The surface this binder covers is mostly helical, a patch of tyrosines, leucines and a methionine with acidic side chains around it. It belongs to a glycosyl transferase family 28 C-terminal domain-containing protein from unclassified Bacteroidota. The structures are computed rather than measured, and so is every verdict on whether a change strengthens, weakens or preserves binding.

The target sequence: MDIYRNVAVISGLEPHRTILQERLLKLFARKAEKSLIVEGKPADTVRHRQIYGVDVVSHLDDTDLAFVLQNADNIYCRSGYSTLMDLYALGINRATLIPTPGQTEQEYLAEYFANKGFEVMKQWEV

The starting design, a 66-residue minibinder: EDEERREERRELRLQFFPEMFEYLMKLIEKFRENNGNPSFRDIRRKLRKEFKPFREEFEERFEEED

A model of the two together, with the target as the first chain:
């Protein structure tokens, strides 16, 4: 796995998964440093492509996911409790959390972590 | 009156998720203490195993207090 300065790990159901991916793709395309989007779309094989200079992968196994997250400068992800537990397990205490609109659980977890080293962006602000 | 009860139940549920996260963090720390230096995969497996019973236990306690 390469090292990416900007990493997004997307999860959750459509249409919000695609909406967030498209917004992050535009955001990352303007950055000079190498960026990766993990789509959250598991399949039999990992699919990798490049869009506007941004690497996009369907999913990562545990080893590759840990590697890209632990080497990233900027992490963007949903504020689901399983994602937050993954970050905790990896010793990661900084990320930009983007709660799924209308998902009350994610909105409250984002608010709870906002002053604990995490930043929060609403999806339409991305 | 009924709206106030619904709002109170909603607020109690919305407090649940940070408390559940803190509980799971404590479980991870205890798991690390008991198992040396577990890998990320081991910790994820532990979390998946613990999530369902924890949610069921919290819902039972929450409903009794309500």
């Amino acid at each position: 796995m390469d090292i990416y300065r900007n990493v997004a790990v997307i999860s959750g159901l459509e249409p919000h998964r695609t909406i967030l991916q498209e917004r992050l793709l535009k955001l990352f395309a303007r950055k000079a440093e190498k960026s990766l989007i993990v789509e959250g779309k598991p399949a039999d094989t990992v699919r990798h492509r490049q869009i506007y200079g941004v690497d996009v992968v369907s999913h990562l196994d545990d080893t590759d996911l840990a590697f890209v997250l632990q080497n990233a400068d900027n992490i963007y992800c949903r504020s689901g409790y399983s994602t937050l537990m993954d970050l905790y397990a990896l010793g990661i205490n900084r990320a930009t959390l983007i709660p799924t609109p209308g998902q009350t659980e994610q909105e409250y977890l984002a608010e709870y972590f906002a002053n604990k080293g995490f930043e929060v962006m609403k999806q339409w602000e991305v | 009156e009924d709206e106030e009860r619904r709002e109170e139940r909603r607020e109690l549920r919305l407090q649940f998720f940070p408390e559940m996260f803190e509980y799971l963090m404590k479980l991870i720390e205890k798991f690390r203490e008991n198992n040396g230096n577990p890998s990320f995969r081991d910790i994820r497996r532990k979390l998946r195993k613990e999530f369902k019973p924890f949610r069921e236990e919290f819902e039972e306690r929450f409903e009794e207090e309500d």

The binder lays two helices across the patch. From the first, Phe21 reaches the target's Tyr81, Leu84, Met85 and Phe113. From the second, Phe40 rests near the target's Ala66, Ala89 and Leu90, while Arg44 pairs with its Asp62 and Asp86. Each variant is built on the running best, which at first is this design.

If Leu14→Lys in the binder's first helix and Ile43→Leu in its second go ahead, the running best is predicted to be outperformed. Lys14 keeps leucine's contact with the target's Tyr108 and adds a salt bridge to Glu111, as suits a long carbon chain with a charged tip. Leu43 meets the target's Ala89, just as isoleucine does. The salt bridge is a plausible source of the gain, though neither replacement is tested alone. Both carry forward.

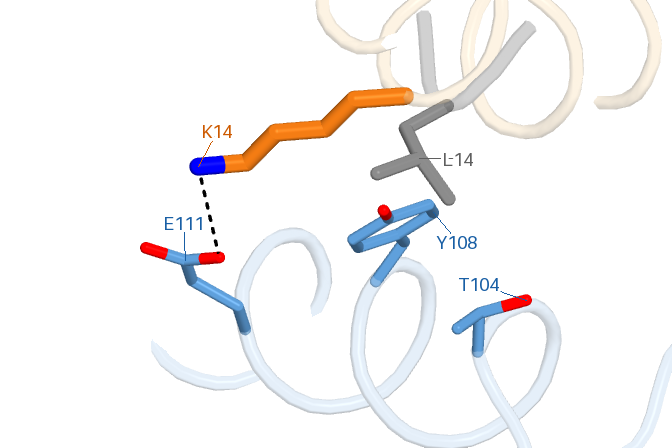
Leu14→Lys near the target's Thr104, Tyr108 and Glu111, with the old side chain gray, the new one orange and target residues blue. Each close-up shows one of several predicted models, with close polar atoms joined by dashes; the text follows the consensus of the predictions, so the two can differ.

Against the target, the Phe51→His form is expected to perform on a par with the running best. This second-helix phenylalanine lies against the target's Tyr81 and Met85, and the smaller, more polar histidine ring keeps only Tyr81. That loss seems affordable in this design, but with no gain, Phe51 stays.

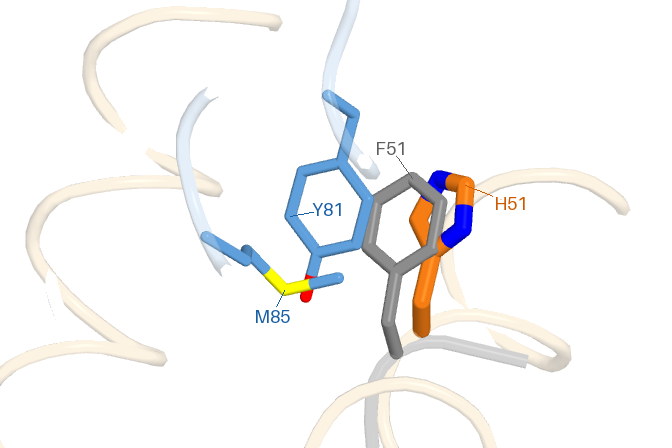
Phe51→His beside the target's Tyr81 and Met85.

With Leu24→Arg in the first helix and Asp66→Tyr at the binder's tail, modelled binding is about the same as for the running best. Leu24 touches the target's Tyr81; arginine keeps that contact, hydrogen bonds to the tyrosine and reaches Met85. Its long stem can probably stand in for leucine. Position 66 has no lasting contact either way, and a salt bridge from binder Arg48 to target Asp86 disappears. Neither replacement is kept.

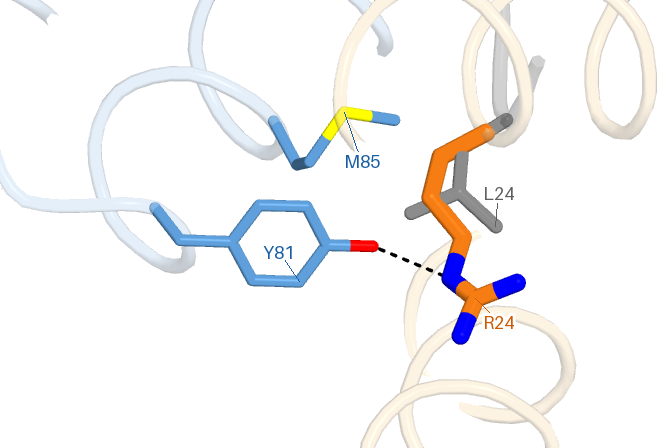
Leu24→Arg with the target's Tyr81 and Met85.

The Arg32→Lys variant's computed affinity seems to be the same as that of the running best. Late in the first helix, Arg32 hydrogen bonds to the backbone of the target's Ala89, which the shorter lysine only grazes. That bond apparently contributes little, and the running best stands.

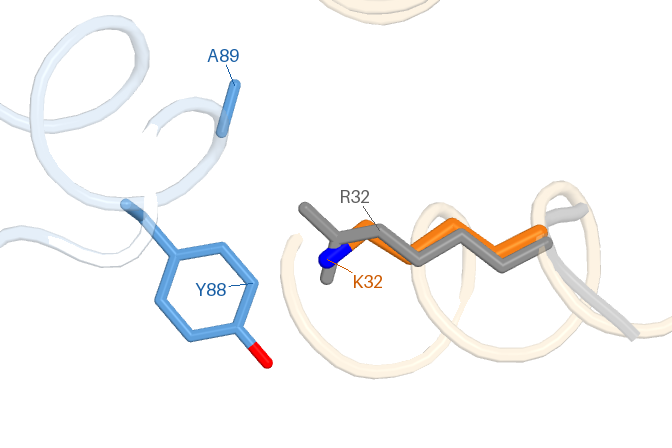
Arg32→Lys near the target's Tyr88 and Ala89.

If Arg41→Trp goes ahead, the running best is predicted to remain by far the better binder. Arg41, in the second helix, forms a salt bridge with the target's Asp62. Tryptophan still touches the aspartate but offers it no opposite charge, and binder Leu24 also loses contact with target Tyr81. A bulky neutral ring appears poorly suited to this acidic spot.

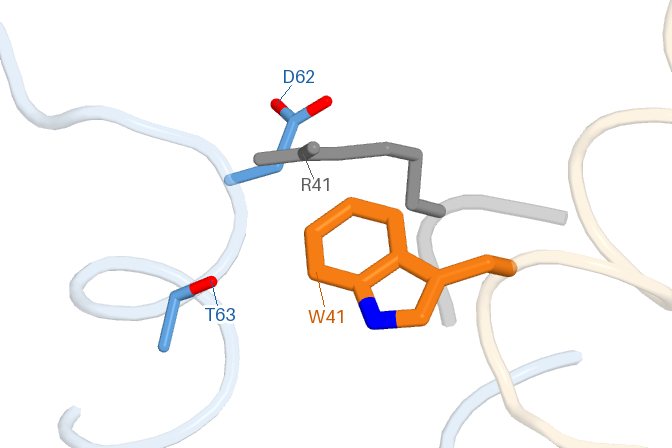
Arg41→Trp by the target's Asp62 and Thr63.

The form carrying Asp2→Glu and Met20→Phe, both in the first helix, is modelled to perform better than the running best. Position 2 has no steady contact before or after. At position 20, a ring takes over from flexible methionine against the target's Tyr81, while binder Phe17 picks up target Tyr108 and Phe40 picks up Leu65. Aromatic packing is the likelier explanation, but the result belongs to the pair, and both are kept.

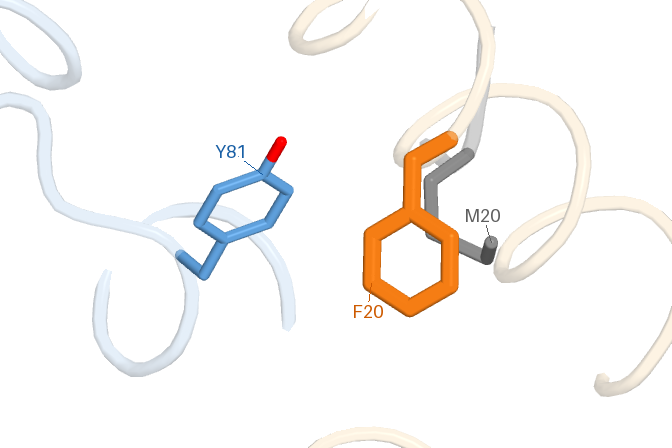
Met20→Phe against the target's Tyr81.

With Pro18→Asp in place, predicted binding is stronger than for the running best. Proline lies against the target's Tyr112; aspartate holds that contact and adds a hydrogen bond to it. Removing proline also restores a backbone NH, which may let the first helix settle differently. Nearby contacts do rearrange: binder Phe17 trades Tyr81 and Glu105 for Tyr112, Phe20 gains Met85, and Arg10 forms a salt bridge with Glu111. Asp18 carries forward.

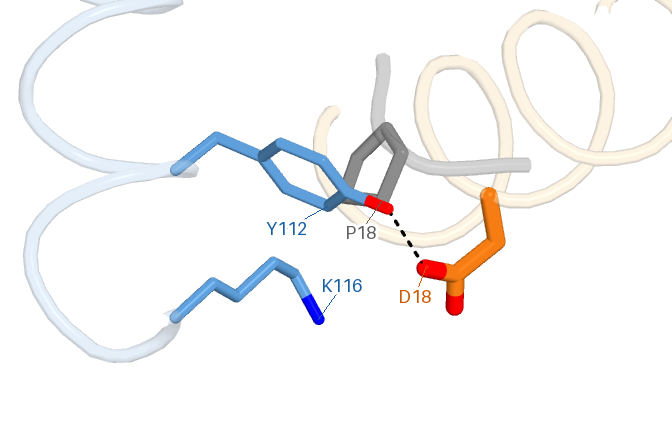
Pro18→Asp near the target's Tyr112 and Lys116, with the old binder laid onto the new pose.

For the variant with Leu24→Ile in the first helix and Arg55→Asn in the second, affinity is expected to equal that of the running best. Isoleucine covers the target's Met85 and Tyr88, as leucine now does. Asparagine gives up Arg55's salt bridge to the target's Glu105 and only brushes the surface, while binder Leu47 gains contact with Met85. The salt bridge looks dispensable in this combination, and the variant is set aside.

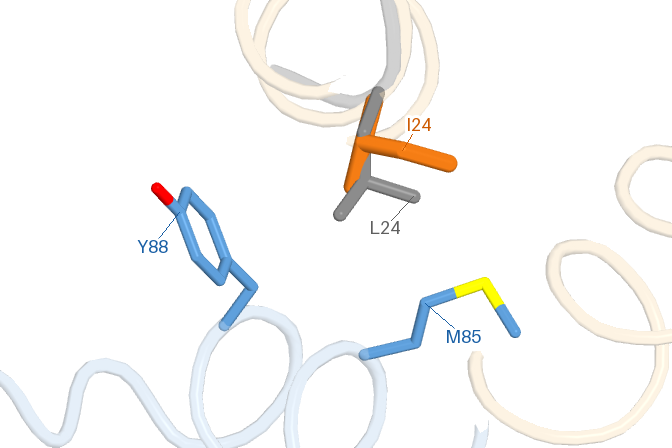
Leu24→Ile next to the target's Met85 and Tyr88.

If Arg10→Glu and Glu33→Arg in the first helix go ahead with Phe58→His in the second, the running best is expected to be outperformed. The contacts do not readily explain this. Position 10 loses its salt bridge to the target's Glu111, position 58 loses its contact with Glu105, and position 33 stays clear of the target. One possible benefit is that binder Glu59 no longer sits close to the like-charged Glu105. All three replacements enter the running best.

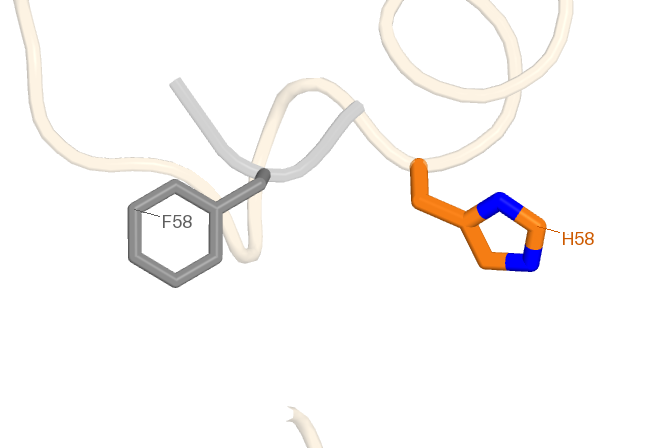
Phe58→His, with the old binder laid onto the new pose and no target residue close enough to draw.

Against the target, the first-helix combination of Asp18→Ile, Phe21→Ala and Leu24→Asp is predicted to perform far worse than the running best. Phe21 nestles among the target's Leu84, Tyr88, Leu109, Tyr112 and Phe113, and alanine scarcely reaches the surface. Ile18 touches Tyr112 but cannot hydrogen bond to it. Asp24 leaves Met85 and Tyr88 for a hydrogen bond to Tyr81, and the whole binder shifts. Lost hydrophobic packing is a likely cause, though the blame cannot be divided.

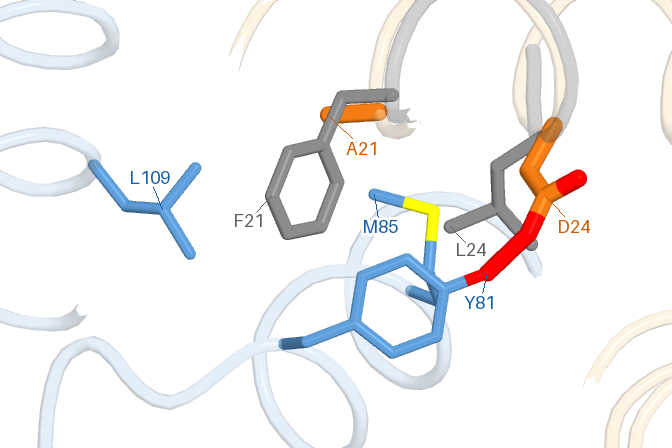
Phe21→Ala and Leu24→Asp near the target's Tyr81, Met85 and Leu109, with the old binder laid onto the new pose.

With Phe51→His made in the current design, computed binding is weaker than for the running best. This time histidine keeps the target's Met85 and loses Tyr81. Binder Phe20 also parts from Met85, Leu24 from Tyr88, and Arg55 from its salt bridge with Glu105. The same replacement was neutral earlier, so its cost seems to depend on the surrounding residues and how they fit.

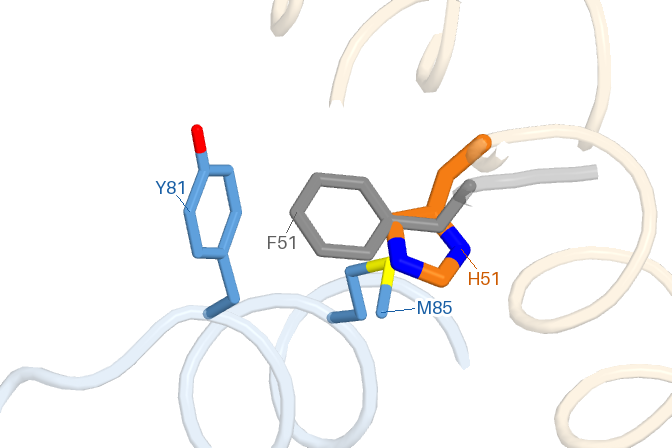
Phe51→His alongside the target's Tyr81 and Met85.

The first-helix variant with Phe16→His, Phe21→Val and Leu24→Met has a modelled affinity far below that of the running best. Position 16 goes from grazing the target's Tyr81 to having no steady contact. Val21 reaches Tyr81, Tyr112 and Phe113 but gives up Leu84, Tyr88 and Leu109, and Met24 holds Met85 without Tyr88. The binder shifts, and its Asp18 loses the hydrogen bond to Tyr112. Valine is hydrophobic, but probably too small to fill the ring's place.

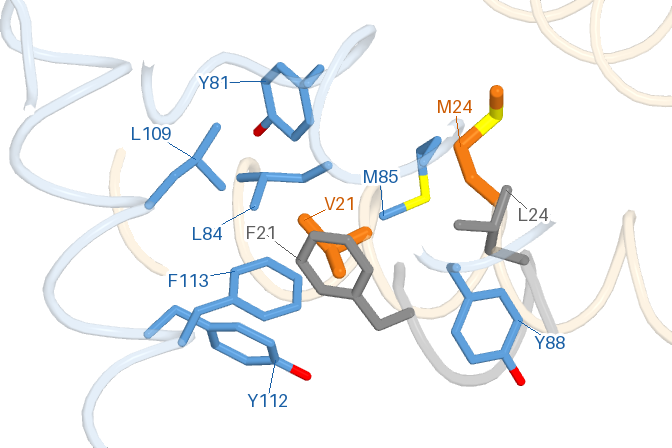
Phe21→Val and Leu24→Met among the target's Tyr81, Leu84, Met85, Tyr88, Leu109, Tyr112 and Phe113.

If Leu24→Ser in the first helix and Phe62→Trp in the binder's closing loop go ahead, the running best is computed to be the much better binder. Serine leaves the target's Met85 and only skims Tyr88, while tryptophan fails to keep Phe62's contact with Tyr81. Binder Phe21, though unchanged, loses Leu84 and Leu109. Leucine, isoleucine and arginine all offer more carbon than serine, so position 24 may need that bulk, although Trp62 could share the blame.

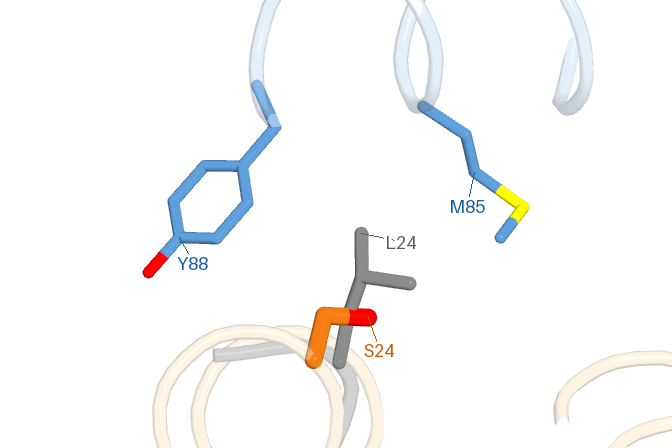
Leu24→Ser near the target's Met85 and Tyr88.

Against the target, the Arg44→Asp form is expected to perform far worse than the running best. From the second helix, Arg44 makes salt bridges to the target's Asp62 and Asp86. With aspartate there, the binder cannot be placed on the target with any confidence, so its new contacts are unknown. The likely reason is that a negative charge facing these carboxylates turns attraction into repulsion.

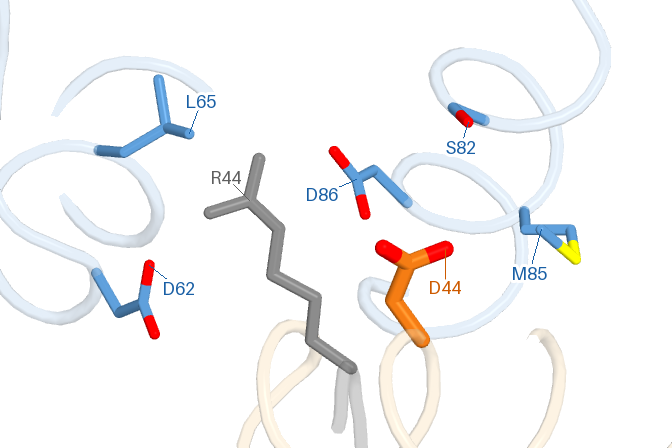
Arg44→Asp near the target's Asp62, Leu65, Ser82, Met85 and Asp86, with the variant laid onto the earlier design's pose.

With Phe21→Val and Glu22→Ala in the first helix and Phe51→His in the second, predicted binding is much weaker than for the running best. Valine again misses the target's Leu84, Tyr88 and Leu109, and binder Asp18 again loses its hydrogen bond to Tyr112. Position 22 has no steady contact either way, and His51 holds neither Tyr81 nor Met85. Histidine alone costs less than this, which suggests that shrinking Phe21 adds to the damage.

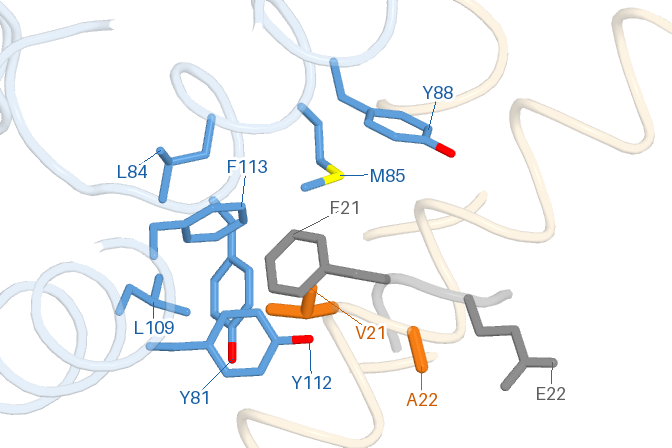
Phe21→Val and Glu22→Ala, shown with the target's Tyr81, Leu84, Met85, Tyr88, Leu109, Tyr112 and Phe113.

The second-helix variant with Arg41→Lys, Phe51→Glu and Arg55→His seems, by computation, to have lower affinity than the running best. Lys41 touches the target's Asp62, as arginine now does. Glu51 keeps Tyr81 and hydrogen bonds to Ser82 but loses Met85, while His55 trades the salt bridge to Glu105 for a hydrogen bond. Binder Phe20 also comes away from Tyr81 and Met85. The new polar contacts apparently do not repay the lost packing.

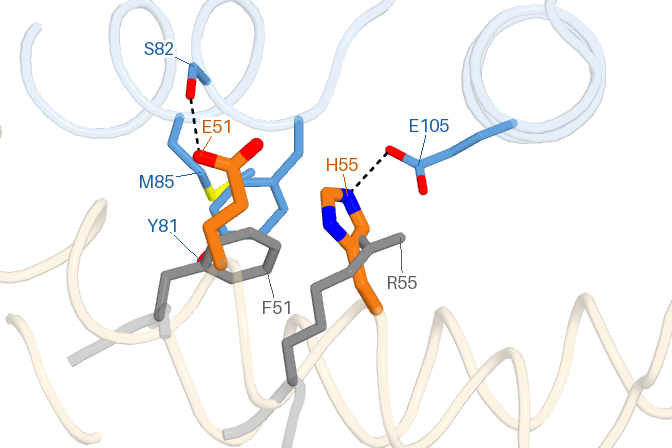
Phe51→Glu and Arg55→His with the target's Tyr81, Ser82, Met85 and Glu105.

If Phe17→Ala goes ahead, the running best is predicted to be matched. This first-helix ring touches the target's Tyr108, Leu109 and Tyr112, and alanine keeps only Tyr112. Binder Arg13 gains a hydrogen bond to Thr104 and Phe16 settles against Tyr81, which may compensate. A residue can evidently look well packed without being essential. With no gain, Phe17 stays.

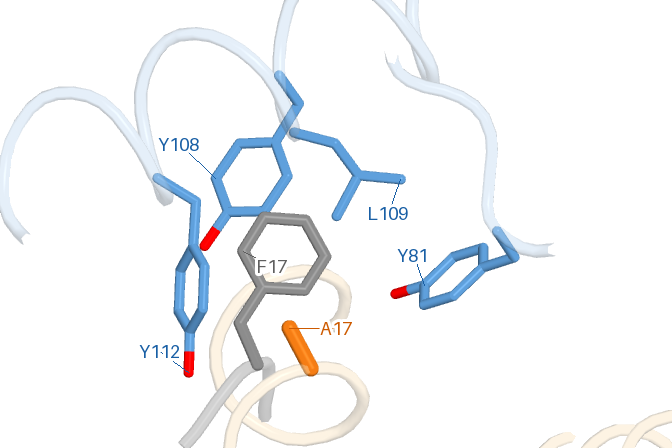
Phe17→Ala near the target's Tyr81, Tyr108, Leu109 and Tyr112.

The best design overall carries Asp2→Glu, Arg10→Glu, Leu14→Lys, Pro18→Asp, Met20→Phe, Glu33→Arg, Ile43→Leu and Phe58→His. It is predicted to bind far better than the starting design, and its interface is modelled with confidence.

Its sequence: EEEERREEREELRKQFFDEFFEYLMKLIEKFRRNNGNPSFRDLRRKLRKEFKPFREEHEERFEEED

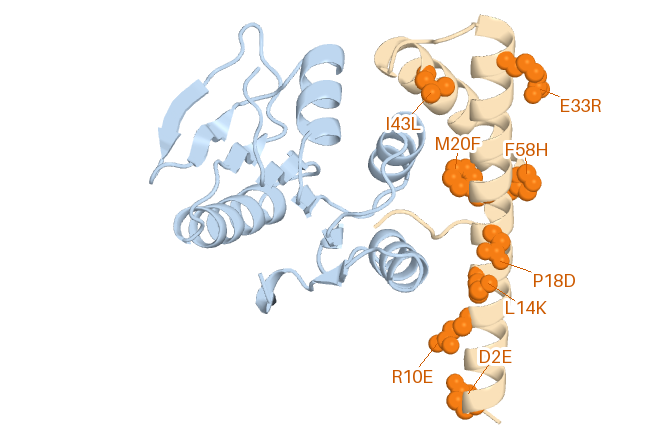
The whole final complex, with the target pale blue, the binder pale orange and side chains that differ from the start as orange spheres.

The predictions favor a binder that covers this target's hydrophobic patch and brings positive charge to its aspartates. Binder position 44 is best left as arginine, facing the target's Asp62 and Asp86, with Arg41 nearby. Position 21 appears to need a large aromatic side chain among the target's Leu84, Tyr88, Leu109, Tyr112 and Phe113: every variant that shrinks it fares far worse, though each carries other replacements too. Phenylalanines at 20 and 51 suit the target's Tyr81 and Met85, leucine or isoleucine at 24 suits Met85 and Tyr88, and aspartate at 18 offers Tyr112 a hydrogen bond. Phe40 sits snugly by the target's Leu65, Ala66, Ala89 and Leu90, but is never varied.

Binder positions 17 and 32 look more forgiving. The predictions argue against an acid at 44, tryptophan at 41, small side chains at 21, and polar substitutes at 51 in the final design. Less certainly, they also argue against short polar residues at 24.